Scientist: The surface this minibinder covers on the DUF2087 domain-containing protein from Bifidobacteriaceae is a mostly helical patch, with aromatic and aliphatic side chains among acidic ones.

The target sequence is: MTFVHDMQRILKQHRIMLTSLRTPKLRKRFAQLLAEQDGNSSANPVTESGIDKPFKNIDWLNTAYDDGAQGALSQQIDALNELLAPYSLLYTDFIDDLPLNWEERKQVIRRICERVFSVPVANRKWLTEAEYNARLSMVVADVVTIRRYSIDMRIVERDDRGERYWLA

The starting binder is: SSEREERRLEKKLDKLDEEMKKLLKEIKKEFDANGGGEPSPSTKKKLREYHKAKKAYAKASAALKAVRESQ

Computed backbone of the complex, before any changes:
């Protein structure tokens, strides 16, 4: 799937960048590349062979800032924001049938709920019923049934008025 | 032939990928417009279509892998 490949590529580039920034010589080279990207090509040339190899695989470092790098950075930021947002649920398995076995059913519902509650809303760890329904709709066919089971099985808790839901 | 089946599956995967991308973009836009609340009937329909396409993609992808490994 093209989107999955894009996400893997972006995550790999971030790992390479972070790994490189732990190494003093690569940190210095990264700073030089950023300066060159901003048009400061008057810096002394780098003479060490191979020092650029990690950076060749980072899309936004290999072009001028206003010749594509800004757009490439924006695309990577958007992809990372999507991974950190509830929309990441759309890339997970969809559950349209529950197992008949009670223990297997409870395990499936627990996995669904753990995933649904894995992304907080701003500064809170609880969801409104509407938010819980919205997230469930991304991963299950029968939202109401799964919500009820999650409460009955004590996997998810709610306050007396049903205004707040949270993972138990 | 296995070469013909491989090409058929690749074309099917391309079509499903395009459909999934279009649906995903529309679903995200509708959720954003709704402030992350309960999905509308239109959004629910698109979610069903998206998940159906995703299922079909996974099936076709597995079949393609099997065809390639049999060669």
């Amino acid at each position: 799937m093209t989107f999955v490949h894009d996400m893997q590529r972006i995550l790999k580039q971030h790992r390479i960048m972070l790994t490189s920034l732990r190494t003093p010589k690569l940190r210095k080279r990264f700073a030089q590349l950023l300066a060159e990207q901003d048009g400061n090509s008057s810096a002394n040339p780098v003479t060490e062979s191979g020092i650029d190899k990690p950076f060749k695989n980072i899309d936004w470092l290999n072009t001028a800032y206003d010749d594509g790098a800004q757009g490439a950075l924006s695309q990577q930021i958007d992809a990372l924001n999507e991974l950190l947002a509830p929309y990441s649920l759309l890339y997970t398995d969809f559950i349209d049938d529950l197992p008949l076995n009670w223990e297997e059913r409870k395990q499936v519902i627990r996995r669904i709920c753990e995933r649904v509650f894995s992304v907080p809303v701003a500064n809170r760890k609880w969801l409104t019923e509407a938010e819980y329904n919205a997230r469930l709709s991304m991963v299950v066919a029968d939202v109401v049934t799964i919500r009820r089971y999650s409460i009955d099985m004590r996997i998810v808790e709610r306050d007396d008025r049903g205004e707040r839901y949270w993972l138990a | 032939s296995s070469e013909r089946e491989e090409r058929r599956l690749e074309k099917k995967l391309d079509k499903l990928d395009e459909e999934m991308k279009k649906l995903l973009k529309e679903i995200k836009k509708e959720f954003d417009a709704n402030g992350g609340g309960e999905p509308s009937p239109s959004t629910k329909k698109k979610l069903r279509e998206y998940h159906k396409a995703k299922k079909a993609y996974a099936k076709a992808s597995a079949a393609l892998k099997a065809v390639r490994e049999s060669q």

How do they meet?

Colleague: All structures and binding outcomes here are computed predictions, not laboratory measurements. The binder's two helices lie across target Tyr87, Leu90, Tyr91, Phe94 and Met138, while its connecting loop reaches target Asn133 and Ala134. Each candidate is compared with its parent, the best design so far.

Scientist: What does p.Leu24Ser + p.Pro39Asp do, in the first helix and the loop?

Colleague: Predicted binding is much weaker, so the parent stays. Binder Leu24 rests against target Leu90 and Tyr91, and binder Pro39 against target Ala134. The candidate cannot be placed reliably. Both edits put polar groups at nonpolar contacts, but their effects cannot be separated.

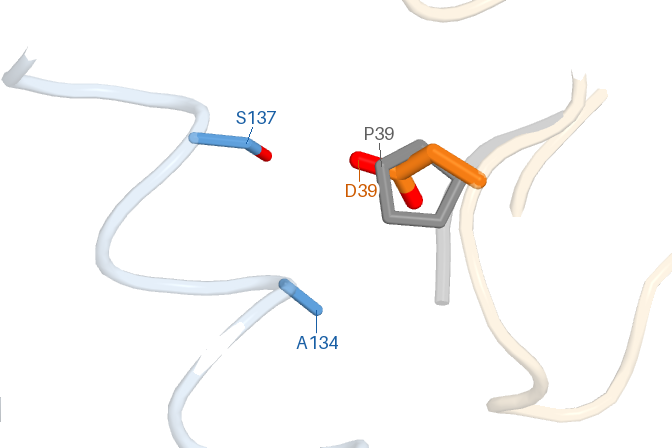
The p.Pro39Asp edit is overlaid on the parent's pose, with the old side chain gray, the new one orange, and target Ala134 and Ser137 blue. Each close-up shows one of several predicted models, with close polar atoms joined by dashes; the description keeps to bonds found in a majority of the models.

Scientist: What about p.Phe31Tyr + p.Lys55Gln, one in each helix?

Colleague: The predicted effect is positive, and this becomes the parent. Binder Tyr31 keeps the ring's contacts with target Tyr87 and Met138, exchanging Ala134 for Pro86. Binder Gln55 replaces a salt bridge to target Asp96 with a hydrogen bond. Elsewhere, binder Ile27 gains contact with target Leu90, while binder Asp17 loses its hydrogen bond to target Thr2. Neither edit can take the credit alone.

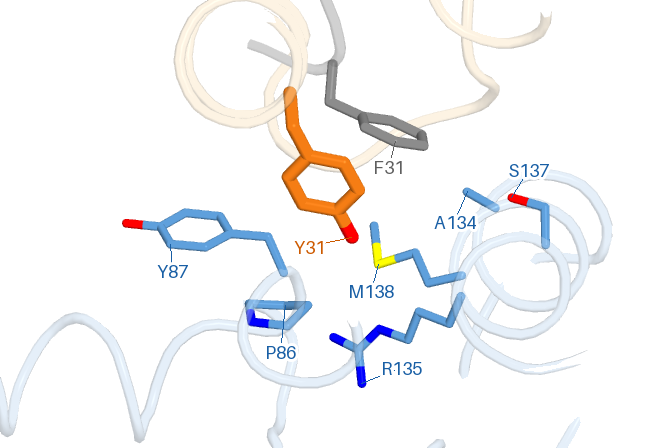
The p.Phe31Tyr edit is shown with target Pro86, Tyr87, Ala134 and Met138.

Scientist: And p.Glu38Tyr, in the loop?

Colleague: It is strongly disfavored by the calculation. The parent's Glu38 lies against target Ala130, and with tyrosine no dependable arrangement emerges. A bulky ring may fit this edge poorly.

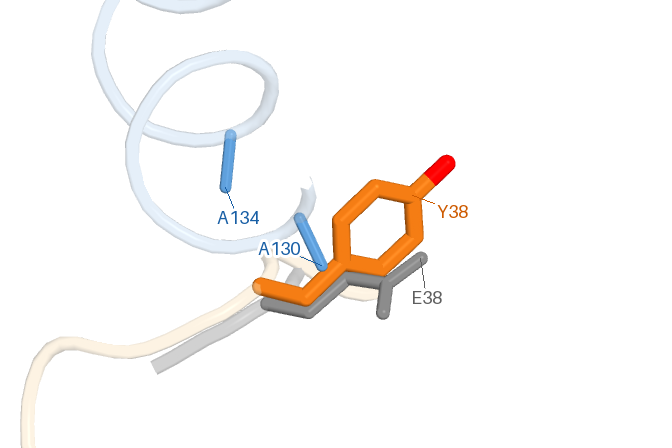
The p.Glu38Tyr edit appears beside target Ala130 and Ala134.

Scientist: How does p.Lys54Arg fare, in the second helix?

Colleague: It is predicted to impair binding. Binder Lys54 hydrogen-bonds to the backbone of target Leu90 and Thr92. Arginine keeps the Leu90 bond, trades Thr92 for the target's Met138 backbone, and leans on target Phe94. The charge is unchanged, so the geometry of lysine's compact tip probably matters.

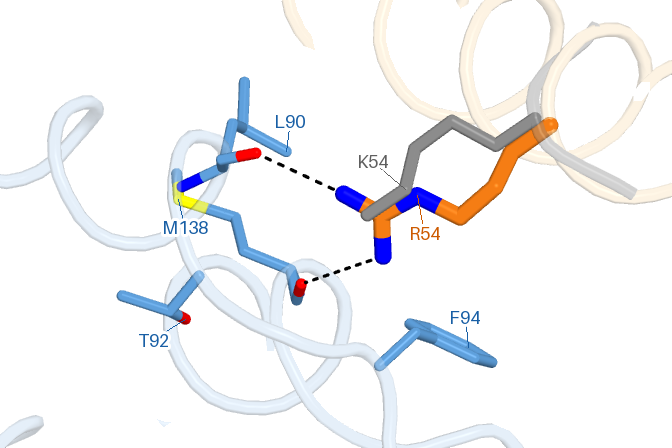
The p.Lys54Arg edit is shown with target Leu90, Thr92, Phe94 and Met138, the parent overlaid on the new pose.

Scientist: What happens with p.His51Tyr, a turn earlier?

Colleague: Predicted binding is weaker. Binder His51 contacts target Phe94 and Met138 and hydrogen-bonds to the target's Ser137 backbone. Tyrosine keeps Phe94 and reaches target Ala141 but loses the rest, and binder Tyr50 loses its bond to the target's Leu90 backbone. The smaller ring seems better suited to these backbone interactions.

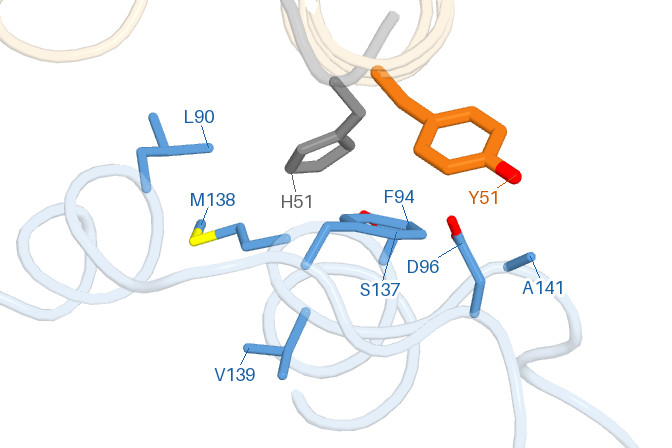
The p.His51Tyr edit appears among target Phe94, Ser137, Met138 and Ala141.

Scientist: And p.Asp17Arg, in the first helix?

Colleague: The predicted effect is strongly negative. Binder Asp17 only grazes target Met1 and Thr2, yet arginine leaves the binder's placement uncertain. Such light contacts do not explain the result.

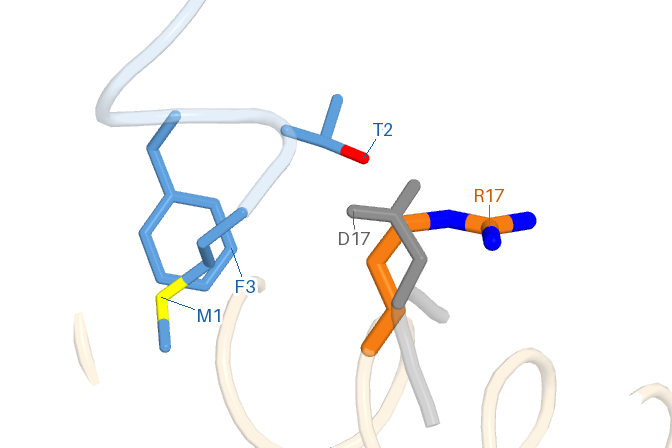
The p.Asp17Arg edit is shown near target Met1, Thr2 and Phe3.

Scientist: What does p.Glu38Lys do in the loop?

Colleague: It is predicted to impair binding greatly. Binder Glu38 rests on target Ala130, whereas the lysine candidate has no trustworthy docking. Simple repulsion is not an obvious cause, since nearby target Glu131 is acidic.

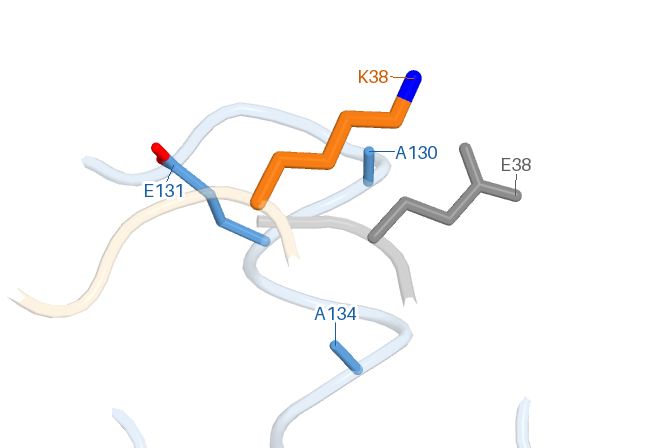
The p.Glu38Lys edit appears with target Ala130, Glu131 and Ala134.

Scientist: And the combination p.Glu38Lys + p.His51Ala?

Colleague: The calculation strongly disfavors it, and the complex is uncertain. Alanine removes the binder ring that meets target Phe94, Ser137 and Met138. However, the loop edit is already very costly alone, so alanine's share is unknown.

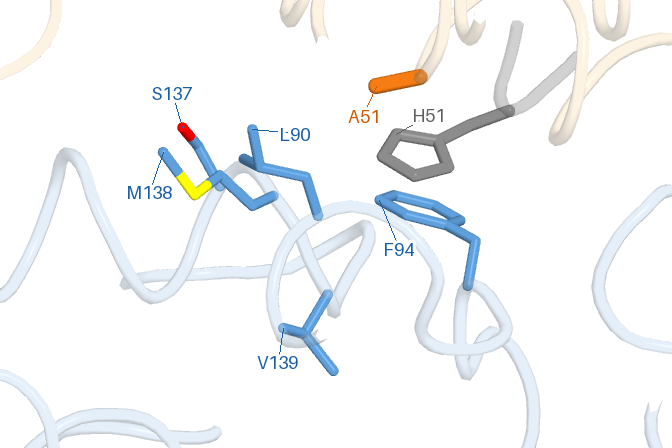
The p.His51Ala edit is shown with target Phe94, Ser137 and Met138.

Scientist: What about p.Tyr31Trp + p.Glu38Asp?

Colleague: Predicted binding is far weaker, without a reliable placement. Tryptophan enlarges the binder ring lying against target Pro86, Tyr87 and Met138, while aspartate shortens the side chain reaching target Ala130. Both preserve chemical class, so size may matter at either position.

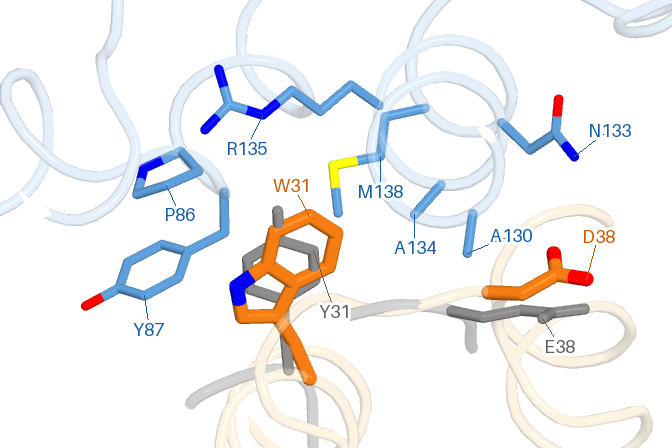
The p.Tyr31Trp + p.Glu38Asp edits appear with target Pro86, Tyr87, Ala130 and Met138.

Scientist: How does p.Lys28Leu do, in the first helix?

Colleague: It has a large negative predicted effect. Binder Lys28 runs along target Glu82 and Tyr87, forming a salt bridge with Glu82 and a hydrogen bond to target Tyr91. Leucine can make neither polar interaction, which may be why no credible complex emerges.

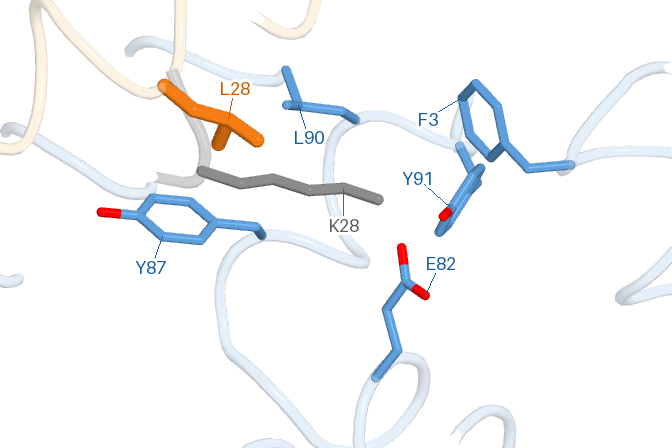
The p.Lys28Leu edit is shown with target Glu82, Tyr87 and Tyr91.

Scientist: And p.Gln55Asn, in the second helix?

Colleague: The calculation disfavors it. Binder Gln55 hydrogen-bonds to target Asp96. Asparagine offers the same amide on a shorter stem and may fall short, though its placement is too uncertain to tell.

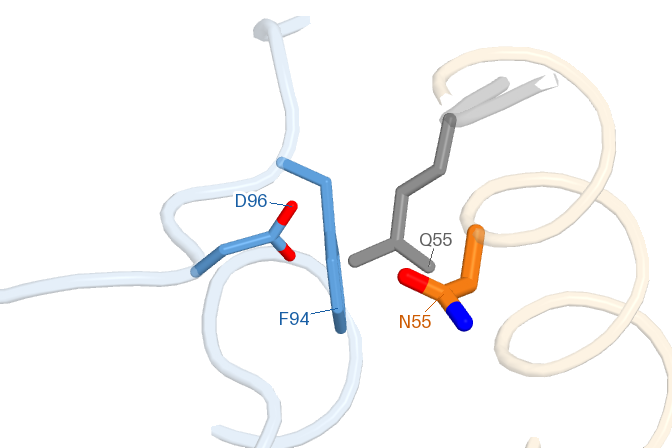
The p.Gln55Asn edit appears beside target Phe94 and Asp96.

Scientist: What follows from p.Lys28Trp + p.His51Thr?

Colleague: Much weaker predicted binding, with no settled arrangement. Tryptophan removes the binder's charge opposite target Glu82, and threonine removes its ring against target Phe94 and Met138. Either or both could be responsible.

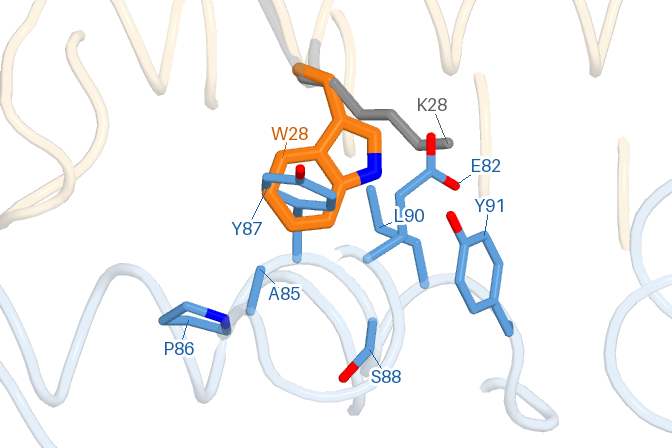
The p.Lys28Trp edit is overlaid on the parent's pose near target Glu82, Tyr87 and Tyr91.

Scientist: What about p.Tyr50Lys, in the second helix?

Colleague: It is heavily disfavored by the calculation. Binder Tyr50 both covers target Leu90 and hydrogen-bonds to its backbone. The candidate cannot be positioned with confidence, perhaps because flexible lysine cannot replace a flat ring carrying a hydroxyl.

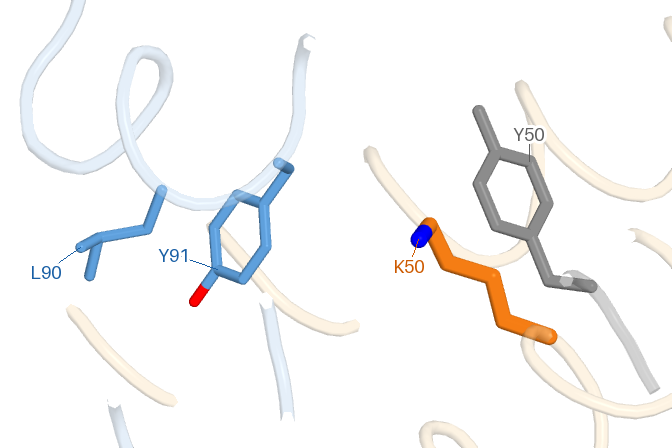
The p.Tyr50Lys edit is shown with target Leu90 and Tyr91.

Scientist: And p.Lys28Gly?

Colleague: The predicted effect is negative, and the pose is doubtful. Glycine removes the side chain that meets target Glu82, Tyr87 and Tyr91, and may loosen the binder's helix. The contacts do not explain why it costs less than leucine.

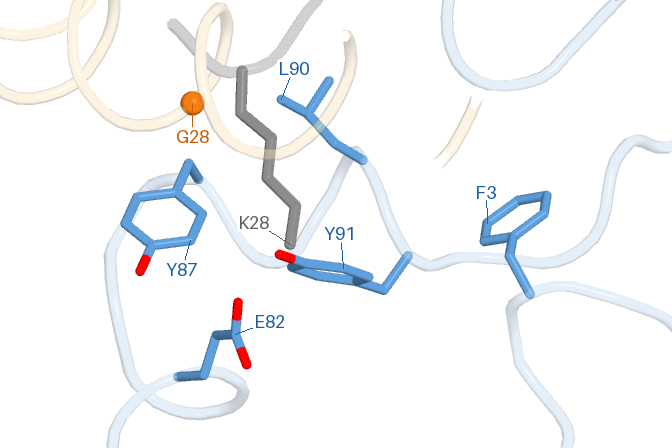
The p.Lys28Gly edit appears with target Glu82, Tyr87 and Tyr91.

Scientist: What does p.Gly37Ile + p.Tyr50Val do?

Colleague: It is predicted to impair binding severely, leaving no reliable complex. Binder Gly37 only brushes target Ala130, Glu131 and Ala134, but isoleucine could restrict the loop. Valine lacks the ring and hydroxyl that engage target Leu90. Their separate effects are unknown.

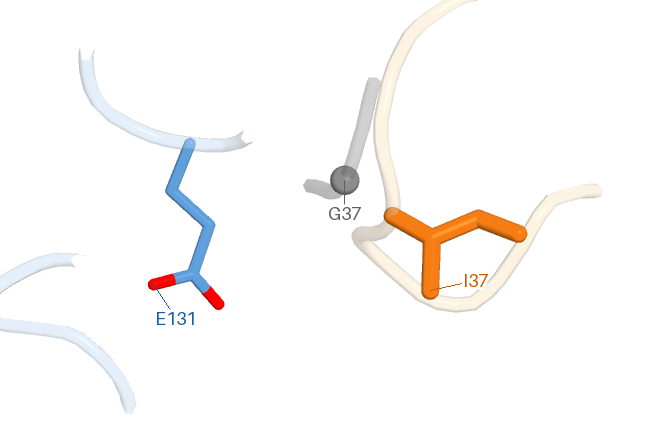
The p.Gly37Ile edit is overlaid on the parent's pose beside target Glu131.

Scientist: How about p.Leu24Phe, in the first helix?

Colleague: Predicted binding is stronger, making this the new parent. Binder Phe24 keeps leucine's contacts with target Leu90 and Tyr91 and adds target Phe3 and Tyr87. Binder Lys21 also reaches target Phe3. Fuller packing in this aromatic patch apparently outweighs losing binder Lys28's salt bridge to target Glu82 and binder Lys54's bond to the target's Leu90 backbone.

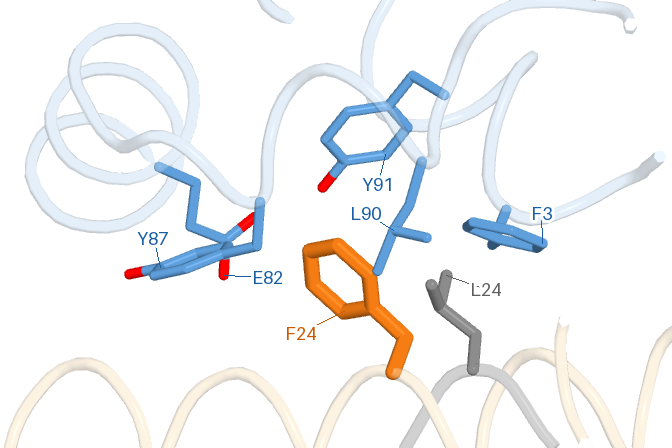
The p.Leu24Phe edit is shown among target Phe3, Tyr87, Leu90 and Tyr91.

Scientist: What does p.Glu38Lys do on this parent?

Colleague: The predicted effect is again strongly negative. Binder Glu38 contacts target Ala130 and Glu131, with a backbone hydrogen bond to the latter, whereas lysine merely skims Ala130. Binder Asp32 also loses its hold on target Tyr87. Binder Lys28 regains its salt bridge, apparently without making up for these losses.

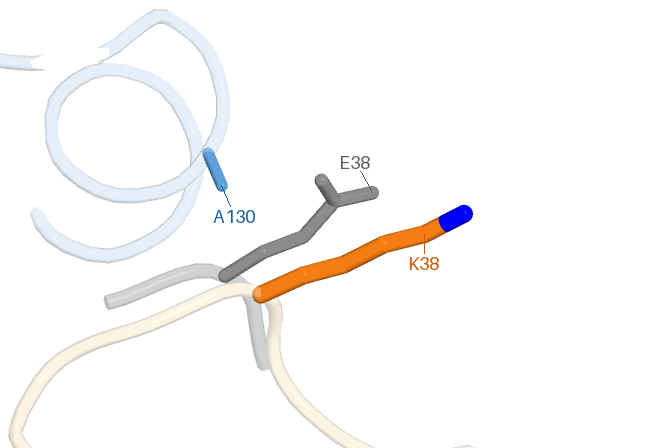
The p.Glu38Lys edit appears beside target Ala130, with the parent overlaid on the new pose.

Scientist: And p.Asp32Thr, near the end of the first helix?

Colleague: It is favored by the calculation and carried forward. Binder Asp32 touches and hydrogen-bonds to target Tyr87, which threonine hardly reaches, so local contacts do not explain the gain. Elsewhere, binder Lys21 and Lys28 gain salt bridges to target Asp6 and Glu82 respectively, and binder Asp17 bonds to the target's Phe3 backbone, while binder Glu38 leaves target Glu131. The benefit may come from the interface resettling.

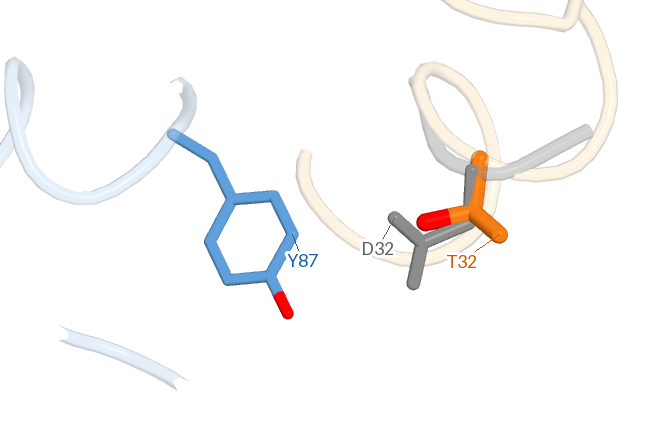
The p.Asp32Thr edit is shown beside target Tyr87, with the parent overlaid on the new pose.

Scientist: Which design is best overall?

Colleague: The one carrying p.Leu24Phe + p.Phe31Tyr + p.Asp32Thr + p.Lys55Gln. Its predicted binding is far stronger than the starting binder's, and its interface is modelled with confidence.

Its sequence is: SSEREERRLEKKLDKLDEEMKKLFKEIKKEYTANGGGEPSPSTKKKLREYHKAKQAYAKASAALKAVRESQ

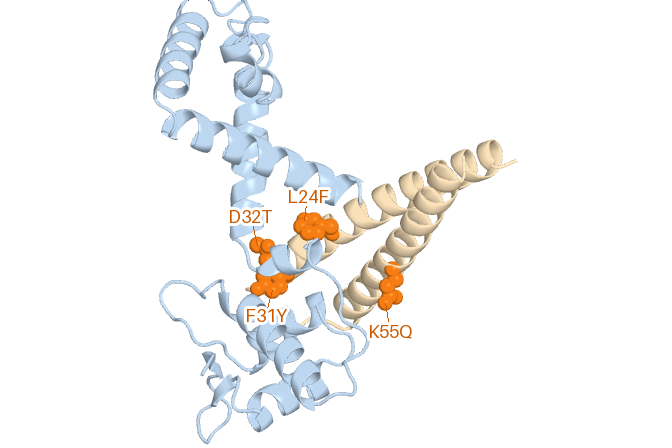
The whole final complex shows the target in pale blue and the binder in pale orange, with side chains that differ from the start as orange spheres.

Scientist: What does this target want from a binder?

Colleague: The predictions favor an aromatic core: binder Phe24 against target Phe3, Leu90 and Tyr91, binder Tyr31 against target Pro86, Tyr87 and Met138, and binder Tyr50 over target Leu90. They also favor side chains that reach the target's backbone, with binder Tyr50 bonding to Leu90, His51 to Ser137, and Lys54 to Leu90 and Thr92.

Around that core, they favor binder Lys28 opposite target Glu82, and binder Glu38 against target Ala130 and Asn133. Threonine is preferred to aspartate at binder position 32, probably indirectly. Glutamine is preferred to asparagine at 55, although its bond to target Asp96 is not among the final contacts.

The predictions argue against leucine or glycine at binder position 28, tyrosine or lysine at 38, arginine at 17 and lysine at 50. A larger side chain is favored at 24, but tyrosine at 51 and arginine at 54 are disfavored, probably because they disturb hydrogen bonds to the target's backbone.